# Substitutions in a minibinder against a bacterial DUF177 domain-containing protein

This site on a bacterial DUF177 domain-containing protein poses a mixed chemical problem. Aspartates, glutamates and serines lie beside exposed hydrophobic side chains, spread over helix, strand and loop. A binder has to cover the greasy patches while compensating the polar groups for the water they lose.

Target sequence: MLKIAFTKITTKEQYCELAYEGLILKGNLKRKSDNIVLFKANLNGILAHKCDSCGDDININVNENLELILSDGAFKDELGELSDAVEFFDGFIDLSELANSEIQSFKSDYFYCKNCKNNKGE

Starting minibinder, 87 residues: NIFKELMAALSELQALMVKMNGVKDPDIKAQAMEIQRKIRILKKKIKKGVSEKEAKEILKELEELIIELKKLVKKKEKKEKKEKKNN

Computed backbone of the complex, before any changes:
């Protein structure tokens, strides 16, 4: 589990990467303000999953570019905005939590095997 | 307007999360991170576009998270009061 103290992040880009559940999360951290770090990254690999219709094993190709606001403490968004921010409350950026959170968000959609794609409307 | 209700619920959740700043207790931190994860998923669904029916379901989930986060804030405040006495 990789944790990076917010206090160690500067205004210069800092590379990081993590292997998590068959995926590689890699990108750069850069301080934007006293409490805000921007994380520009890519999540890439093959995610094992089960068909949401029949439960058969499937593989999902993941190649997602991410721009996350990492907040040291609670993040106040502008009214009416839906910014993609992740708040940490212990002074550390947890890369495993970022990867897990993106995977859970990705899995919140439905994925179907080849056979079920033709029959899912039932 | 269901969108205005969704934004109000998200705003209330953010105000409650401000009270989680500086939390030390590992169990309380883990619960706050779990609640945040659920909020993020719901925010992404709203951003993608949802039907009025889906929006009402999301609002119900956000309201349940508000209740849960209020309880967690009270738990944090109670624990910090005890630890302050010991120091």
């Amino acid at each position: 589990m990789l944790k990076i103290a917010f206090t160690k992040i500067t205004t210069k880009e800092q590379y990081c990467e993590l292997a998590y559940e068959g995926l590689i999360l890699k990108g750069n951290l850069k301080r934007k303000s006293d409490n805000i770090v921007l994380f520009k990254a890519n999540l890439n690999g093959i995610l094992a999953h089960k068909c949401d219709s029949c439960g058969d094993d499937i593989n999902i190709n993941v190649n997602e570019n991410l721009e996350l606001i990492l907040s040291d403490g609670a993040f106040k968004d502008e009214l009416g905005e839906l910014s993609d921010a992740v708040e940490f409350f212990d002074g550390f950026i947890d890369l495993s939590e970022l990867a897990n959170s993106e995977i859970q968000s990705f899995k919140s959609d439905y994925f179907y095997c080849k056979n079920c794609k033709n029959n899912k409307g039932e | 307007n269901i969108f205005k209700e969704l934004m109000a619920a998200l705003s209330e959740l953010q105000a409650l999360m401000v009270k989680m700043n500086g939390v030390k207790d590992p169990d309380i931190k883990a619960q706050a991170m779990e609640i945040q994860r659920k909020i993020r998923i719901l925010k992404k669904k709203i951003k993608k576009g949802v039907s009025e029916k889906e929006a009402k379901e999301i609002l119900k989930e956000l309201e349940e998270l508000i209740i849960e986060l209020k309880k967690l804030v009270k738990k944090k405040e109670k624990k910090e009061k005890k630890e302050k006495k010991n120091n």

All structures and outcomes here are computed from predicted models of the interface, and none is measured. Each round modifies the template, meaning the best design so far. Substitutions are always in the binder, and the contact partners named are the target's.

## Val23→Met + Lys43→Glu + Lys44→Glu

Loop residue Val23 rests on target Phe89. In helix 2, Lys43 touches Leu82 and hydrogen-bonds to the Ser83 backbone, while Lys44 engages Asp84, Glu102 and Ser105.

Against the template, predicted binding is far weaker. No reliable binding mode emerges. The new carboxylates probably repel this acidic surface, though their effect cannot be separated from that of Met23.

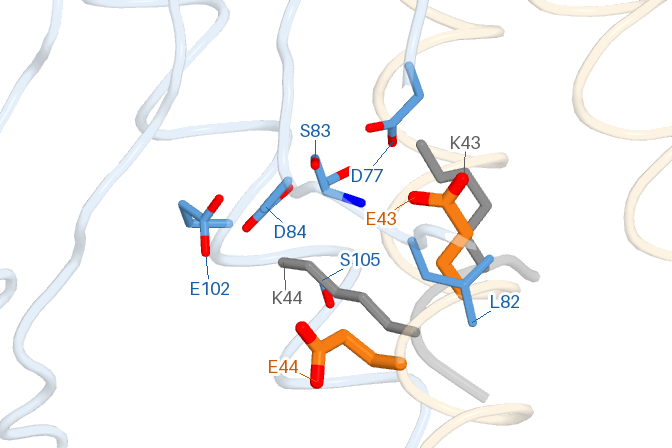
Lys43→Glu + Lys44→Glu overlaid on the template's pose near target Leu82, Asp84 and Glu102, with old side chains gray, new ones orange and target residues blue. In every panel, a dashed line is a polar contact in that particular model; the description keeps to bonds found in a majority of the models.

## Asn1→Ser + Ile28→Val + Ala55→Gly

These positions, at the N-terminus and in helices 2 and 3, make no lasting contact with the target.

With these substitutions, the binder is predicted to bind better, and it becomes the template. The new residues also stay off the interface. Binder Lys29 now approaches the like-charged target Lys3, which does not explain the gain.

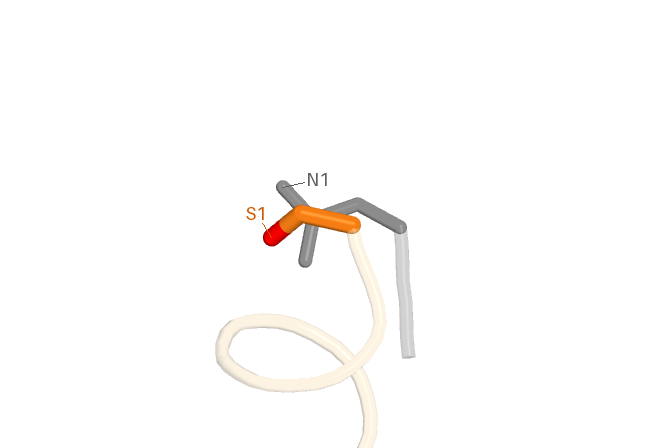
Asn1→Ser, with no target residue near enough to draw.

## Asn21→Ser + Met33→Lys + Lys44→Arg + Lys70→Glu

Loop residue Asn21 touches target Gly73 and hydrogen-bonds to the Ala74 backbone. Met33, in helix 2, lies against Phe88, Phe89 and Glu97. Lys44 engages Glu102 and Ser105, and Lys70, in helix 3, has no partner.

The predicted effect is much weaker binding. Arg44 forms salt bridges with Asp84 and Glu102, but Ser21 and Lys33 only graze the target. Losing the backbone hydrogen bond and methionine's aromatic packing is a plausible cause.

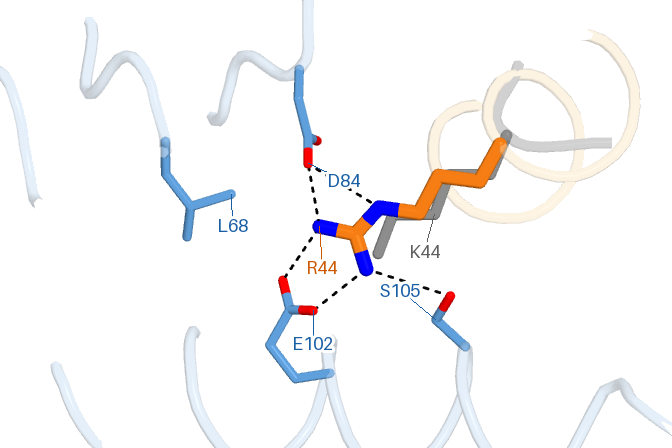
Lys44→Arg beside target Asp84, Glu102 and Ser105.

## Met7→Leu + Asn21→Trp + Lys29→Asp + Ile46→Leu

Met7 in helix 1 and Ile46 in helix 2 both meet target Leu82. Asn21 sits at Gly73 and Ala74, and Lys29 pairs with Asp90.

This variant is predicted to fall far short of the template. It cannot be placed on the target with confidence. Tryptophan may be too large beside the target loop, and Asp29 may repel Asp90.

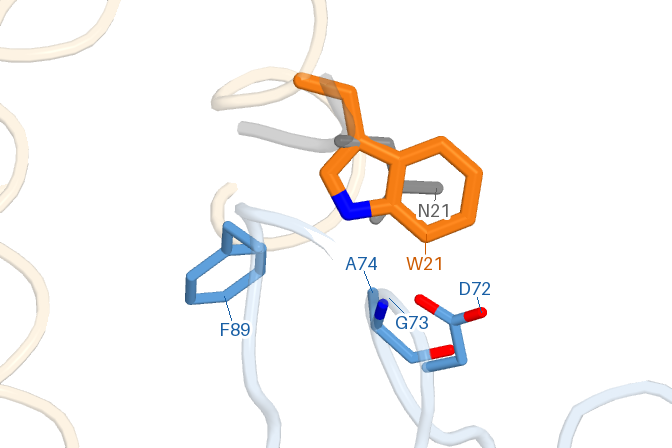
Asn21→Trp overlaid on the template's pose near target Gly73, Ala74 and Phe89.

## Gln14→Asp + Met17→Arg + Arg37→Gln + Lys48→Tyr

In helix 1, Gln14 touches target Phe75 and Lys76, and Met17 touches Phe89. In helix 2, Arg37 and Lys48 form salt bridges with Glu97 and Asp109, respectively.

The substitutions severely compromise predicted affinity. Arg17 gains a salt bridge to Glu87 and Gln37 bonds to the Ser101 backbone, but the bridges from binder positions 37, 44 and 48 disappear. One new ion pair apparently cannot make up for them.

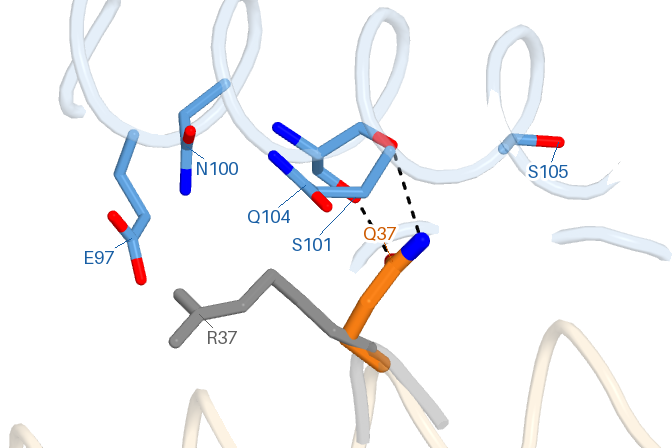
Arg37→Gln beside target Glu97 and Ser101.

## Met20→Arg + Arg37→Tyr

Met20, at the end of helix 1, leans on target Phe89. Arg37 pairs with Glu97 and touches Ser101.

After these changes, affinity is expected to drop sharply. Arg20 still reaches Phe89 and Tyr37 still reaches Ser101, but a neutral ring cannot keep the salt bridge. That loss may be compounded as binder Asn21 releases Ala74 and Met33 leaves Phe88.

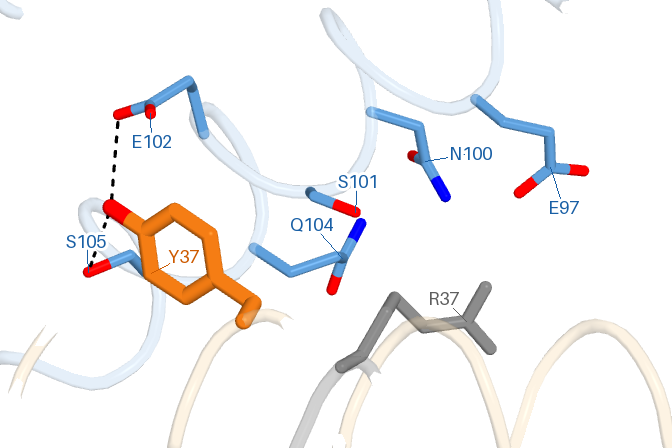
Arg37→Tyr beside target Glu97, Ser101 and Gln104.

## Ala32→Trp + Met33→Arg + Ile41→Asn

Along helix 2, Ala32 touches target Phe89, Met33 lies against Phe88, Phe89 and Glu97, and Ile41 covers Ser105.

Relative to the template, modelled binding is far weaker. Trp32 spans Glu87 and Phe89, and Arg33 pairs with Glu97, yet Asn41 hardly reaches Ser105 and binder Asn21 loses its backbone bond. The bulkier residues may win their contacts at their neighbours' expense.

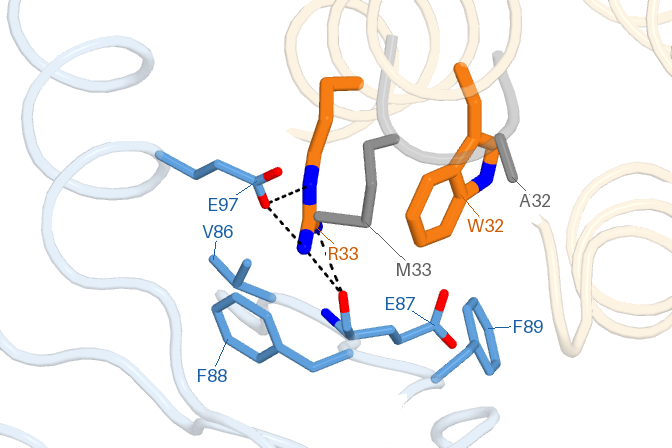
Ala32→Trp + Met33→Arg beside target Glu87, Phe88, Phe89 and Glu97.

## Met17→Phe + Lys44→Thr

Met17 touches target Phe89, while Lys44 forms a salt bridge with Glu102 and a hydrogen bond with Ser105.

Binding is expected to get neither stronger nor weaker, so the template stays. Phe17 keeps the Phe89 contact, and Thr44 only brushes Ser105. Either the Lys44 salt bridge is dispensable, or the new ring offsets its loss.

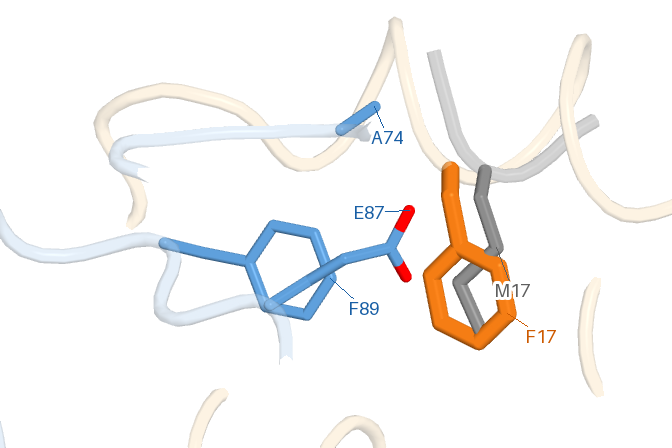
Met17→Phe beside target Ala74, Glu87 and Phe89.

## Phe3→Arg + Ala32→Leu + Lys74→Glu + Lys81→Ala

Only Ala32 has a steady partner, target Phe89. Phe3 lies in helix 1 and both lysines in helix 3.

The variant outperforms the template in the prediction and replaces it. Leu32 sits on Phe89, and Arg3 skims Leu82. Binder Gln14 gains a bond to the Asp77 backbone and Val18 reaches Lys76, while Met17 and Met20 ease off Phe89. Leucine may cover the ring better than alanine does, but this round does not isolate it.

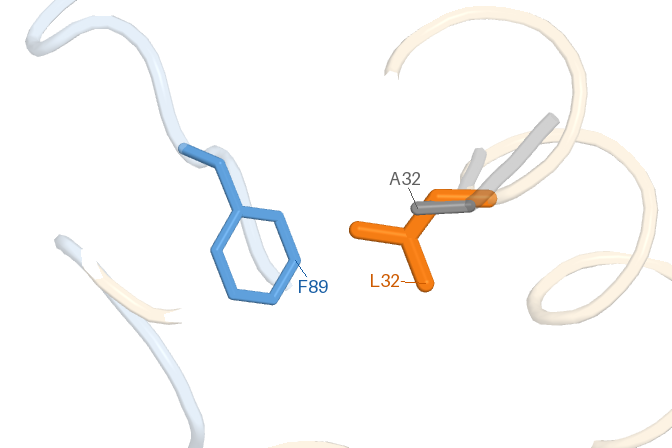
Ala32→Leu beside target Phe89.

## Val18→Ala + Met20→Leu + Leu32→Ile + Met33→Trp

Val18, in helix 1, contacts target Ala74 and Lys76. Met20 grazes Phe89, Leu32 rests on it, and Met33 meets Phe88 and Glu97.

These substitutions greatly reduce computed affinity. Ile32 keeps Phe89, but Ala18 scarcely reaches Ala74. Trp33 extends to Val86, and binder Arg37 loses its salt bridge to Glu97, possibly because the indole crowds it.

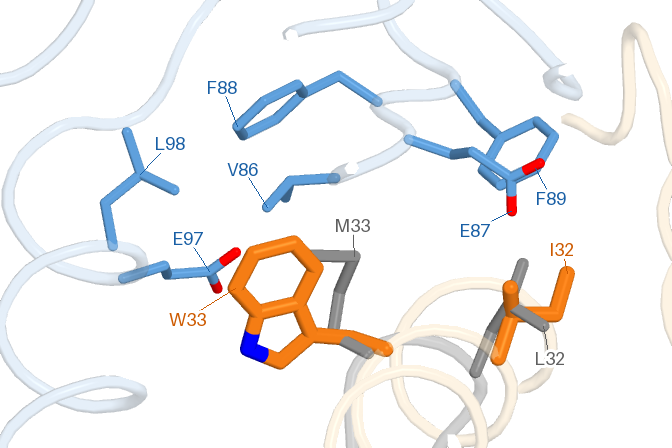
Leu32→Ile + Met33→Trp beside target Val86, Phe88, Phe89 and Glu97.

## Lys29→Ile + Lys82→Glu

In this template, Lys29 in helix 2 only brushes target Phe89 and Asp90. Lys82, in helix 3, has no steady partner.

With this pair, affinity is expected to increase, and both substitutions are carried forward. Ile29 is as marginal as the lysine was, but binder Lys48 regains its salt bridge to Asp109 and Gln14 settles against Asp77. The benefit may therefore be indirect.

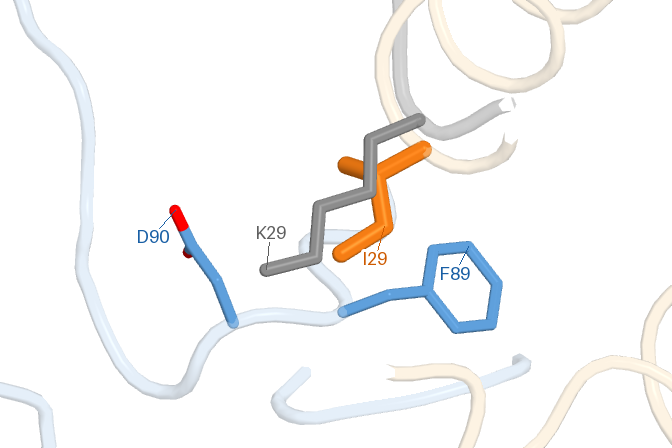
Lys29→Ile beside target Phe89 and Asp90.

## Asn21→Leu + Val23→Asn + Arg37→His

Asn21 hydrogen-bonds to the backbone of target Ala74, Val23 touches Phe89, and Arg37 pairs with Glu97.

Compared with the template, predicted binding is much weaker. Leu21 lies against Gly73 and Phe89, but its side chain cannot hydrogen-bond. Asn23 nearly loses Phe89, and His37 bonds to Ser101 without holding Glu97. The new contacts seem a poor trade for the original polar pairings.

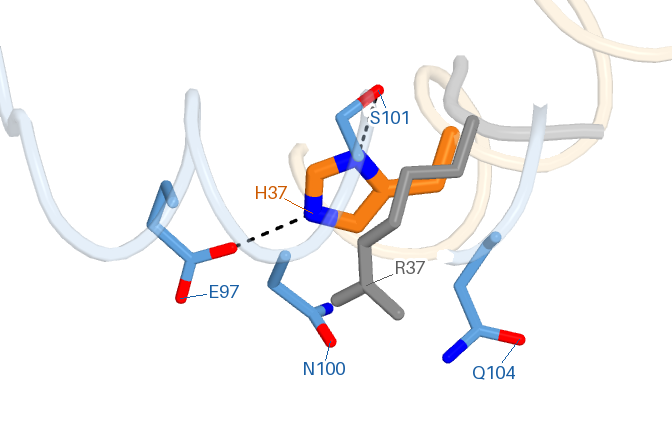
Arg37→His beside target Glu97 and Ser101.

## Lys43→His + Lys47→Val

Both helix 2 lysines lie against target Leu82. Lys43 also pairs with Asp77 and bonds to the Ser83 backbone.

If both are replaced, the binder is predicted to bind far worse. Neither new residue keeps a steady contact, and the binder shifts on the target, with Met7 leaving Leu82 and Val23 leaving Phe89. Lysine probably suits this spot because its long hydrocarbon stem covers leucine while its charged tip can reach polar groups.

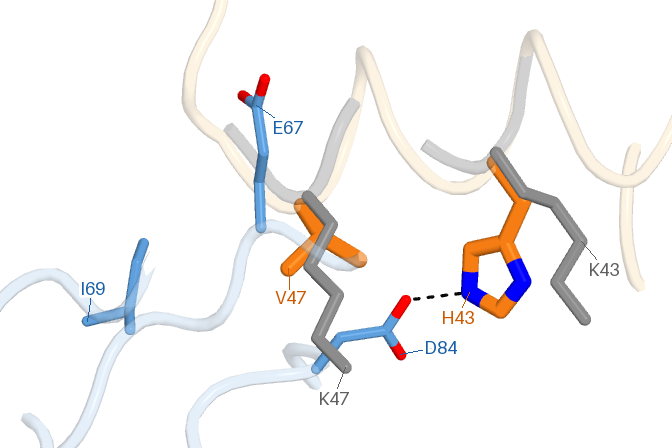
Lys43→His + Lys47→Val, with the template overlaid on the variant's pose, near target Glu67, Ile69 and Asp84.

## Gln14→Tyr + Arg37→Ser + Arg40→Glu + Lys43→Met

Gln14 contacts target Lys76 and Asp77, Arg37 pairs with Glu97, and Lys43 with Asp77. Arg40, also in helix 2, bridges Asp84 and Glu102, touches Val86 and bonds to Ser101.

The computed result is far weaker binding. The prediction gives no dependable complex. Removing three positive charges and placing a carboxylate between two target acids presumably destroys the charge match.

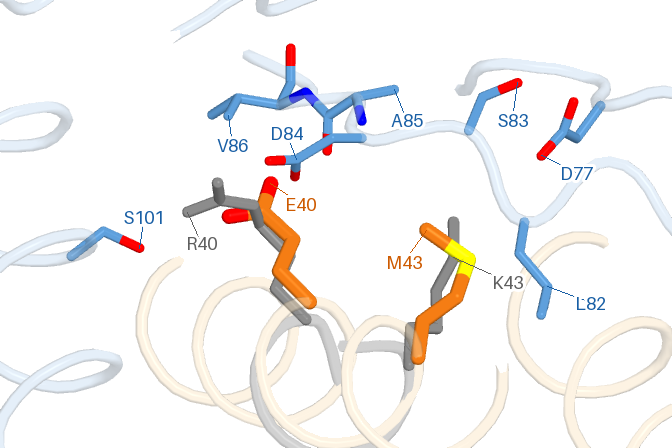
Arg40→Glu + Lys43→Met overlaid on the template's pose near target Asp77, Leu82, Asp84 and Ser101.

## Asn21→Phe + Lys47→Leu

Asn21 bonds to the backbone of target Ala74, and Lys47 rests on Leu82.

The binder bearing this pair is computed to underperform the template badly. Its placement is too uncertain to read contacts from. Phenylalanine cannot supply asparagine's hydrogen bond, and leucine removes a charge that may complement the acidic site, so either could be responsible.

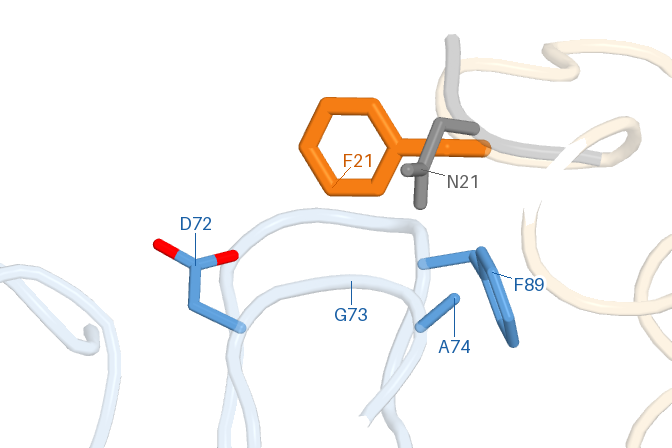
Asn21→Phe overlaid on the template's pose near target Gly73, Ala74 and Phe89.

## Gln14→Met + Arg37→Gln

Gln14 lies along target Lys76 and Asp77, bonding to the latter's backbone. Arg37 pairs with Glu97 and touches Ser101.

The pair cuts modelled affinity steeply. Met14 adds contact with Leu79 but gives up the hydrogen bond. Gln37 bonds to Ser101, while both it and binder Met33 lose Glu97. Extra packing and a neutral amide appear unable to replace those interactions.

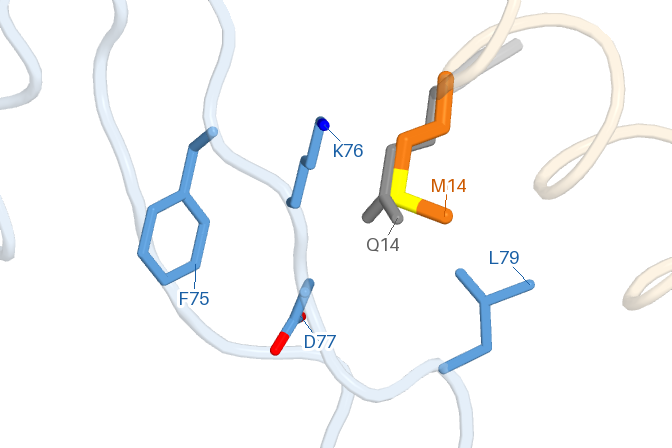
Gln14→Met beside target Lys76, Asp77 and Leu79.

## Ile29→Asn + Arg37→Phe + Lys43→Phe

Ile29 skims target Phe89 and Asp90. Arg37 and Lys43 form salt bridges with Glu97 and Asp77, respectively.

With these changes, affinity is predicted to fall a long way. Asn29 stays peripheral. Phe37 lies on Glu97 and Ser101, and Phe43 on Leu82 and Ser83, but both salt bridges vanish and binder Gln14 lets go of Lys76 and Asp77. Filling the space without the charge seems insufficient.

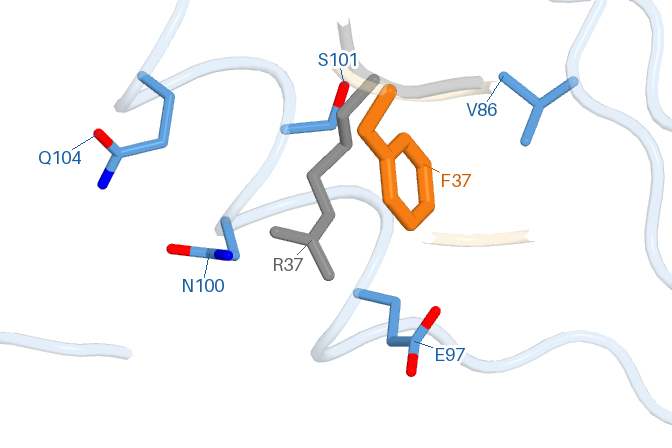
Arg37→Phe beside target Val86, Glu97 and Ser101.

## Arg3→Phe + Val28→Ile

Both substitutions restore starting residues. Arg3 grazes target Leu82, and Val28 has no steady partner.

Against the template, predicted binding is about equivalent, and the reversions are not kept. Neither residue holds the target, though binder Met17 returns to Phe89. This suggests that Arg3 and Val28 contribute little to the gains of the rounds that introduce them.

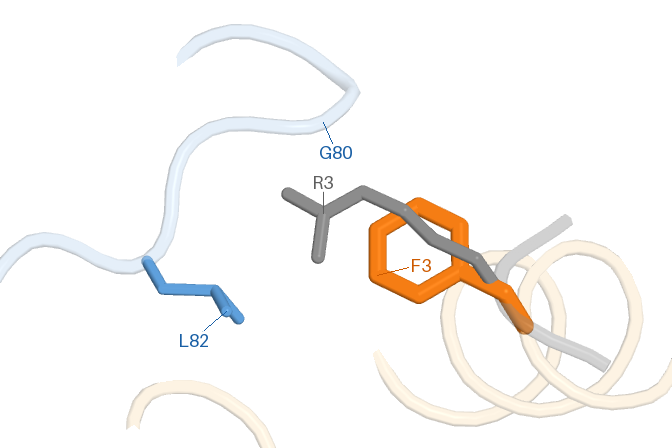
Arg3→Phe near target Gly80 and Leu82.

## Arg3→Gln + Val23→Ile

Arg3 lies at the fringe of target Leu82, and Val23 rests on Phe89.

If these substitutions are made, the binder is expected to bind about equally well, so the template is unchanged. Gln3 makes no lasting contact, while Ile23 keeps Phe89, joined by binder Met17. A slightly larger branched hydrophobe apparently does the same job as valine.

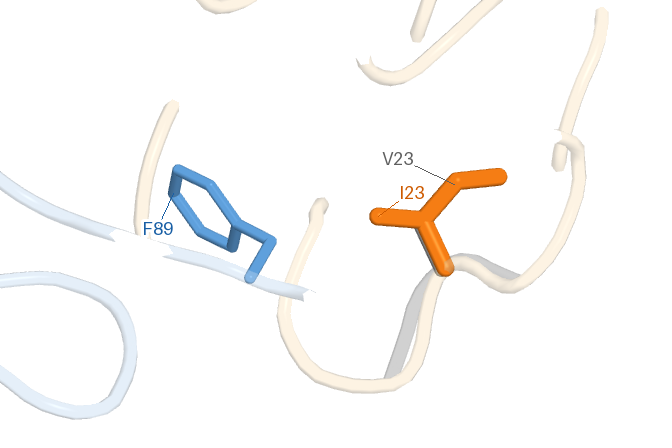
Val23→Ile beside target Phe89.

## The resulting design and the target's preferences

The best design overall carries Asn1→Ser + Phe3→Arg + Ile28→Val + Lys29→Ile + Ala32→Leu + Ala55→Gly + Lys74→Glu + Lys81→Ala + Lys82→Glu. It is predicted to bind far better than the starting design, and its interface is modelled with confidence.

Final sequence: SIRKELMAALSELQALMVKMNGVKDPDVIAQLMEIQRKIRILKKKIKKGVSEKEGKEILKELEELIIELKKLVEKKEKKEAEEKKNN

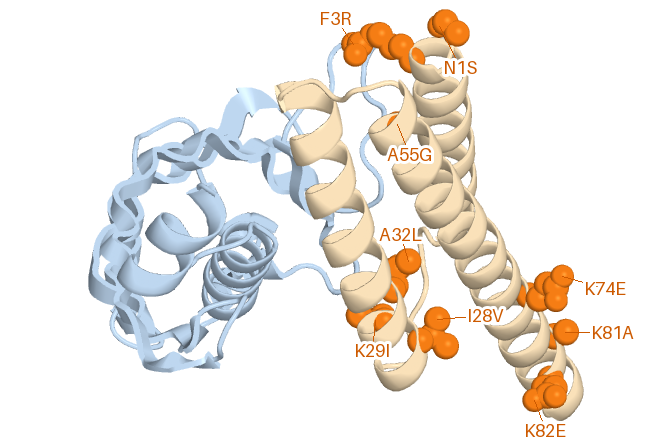
The final complex, with the target pale blue, the binder pale orange and side chains that differ from the start as orange spheres.

Because substitutions always come in groups, preferences at single positions are inferences. The predictions favor long, positively charged side chains along binder helix 2: Arg37 for target Glu97, Arg40 for Asp84 and Glu102, and Lys43 for Asp77. Every variant that replaces one of these fares much worse, although Arg40 is changed only once. Binder Lys44 and Lys48 add further salt bridges, with threonine tolerated at 44 alongside Phe17.

They also favor amides at binder positions 14 and 21, where glutamine and asparagine hydrogen-bond to the target backbone at Asp77 and Ala74, with binder Val18 packed nearby. The hydrophobic patches suit moderately sized or flexible binder side chains: valine or isoleucine at 23 and leucine at 32 for target Phe89, methionine at 33 for Phe88, and Met7 with the stems of Lys43 and Lys47 for Leu82.

The predicted gains come with changes around or away from this core. On that evidence, avoid acids facing the target's carboxylates, neutral replacements for Arg37 or Lys43, charged or very bulky residues at 33, and loss of the amides at 14 and 21.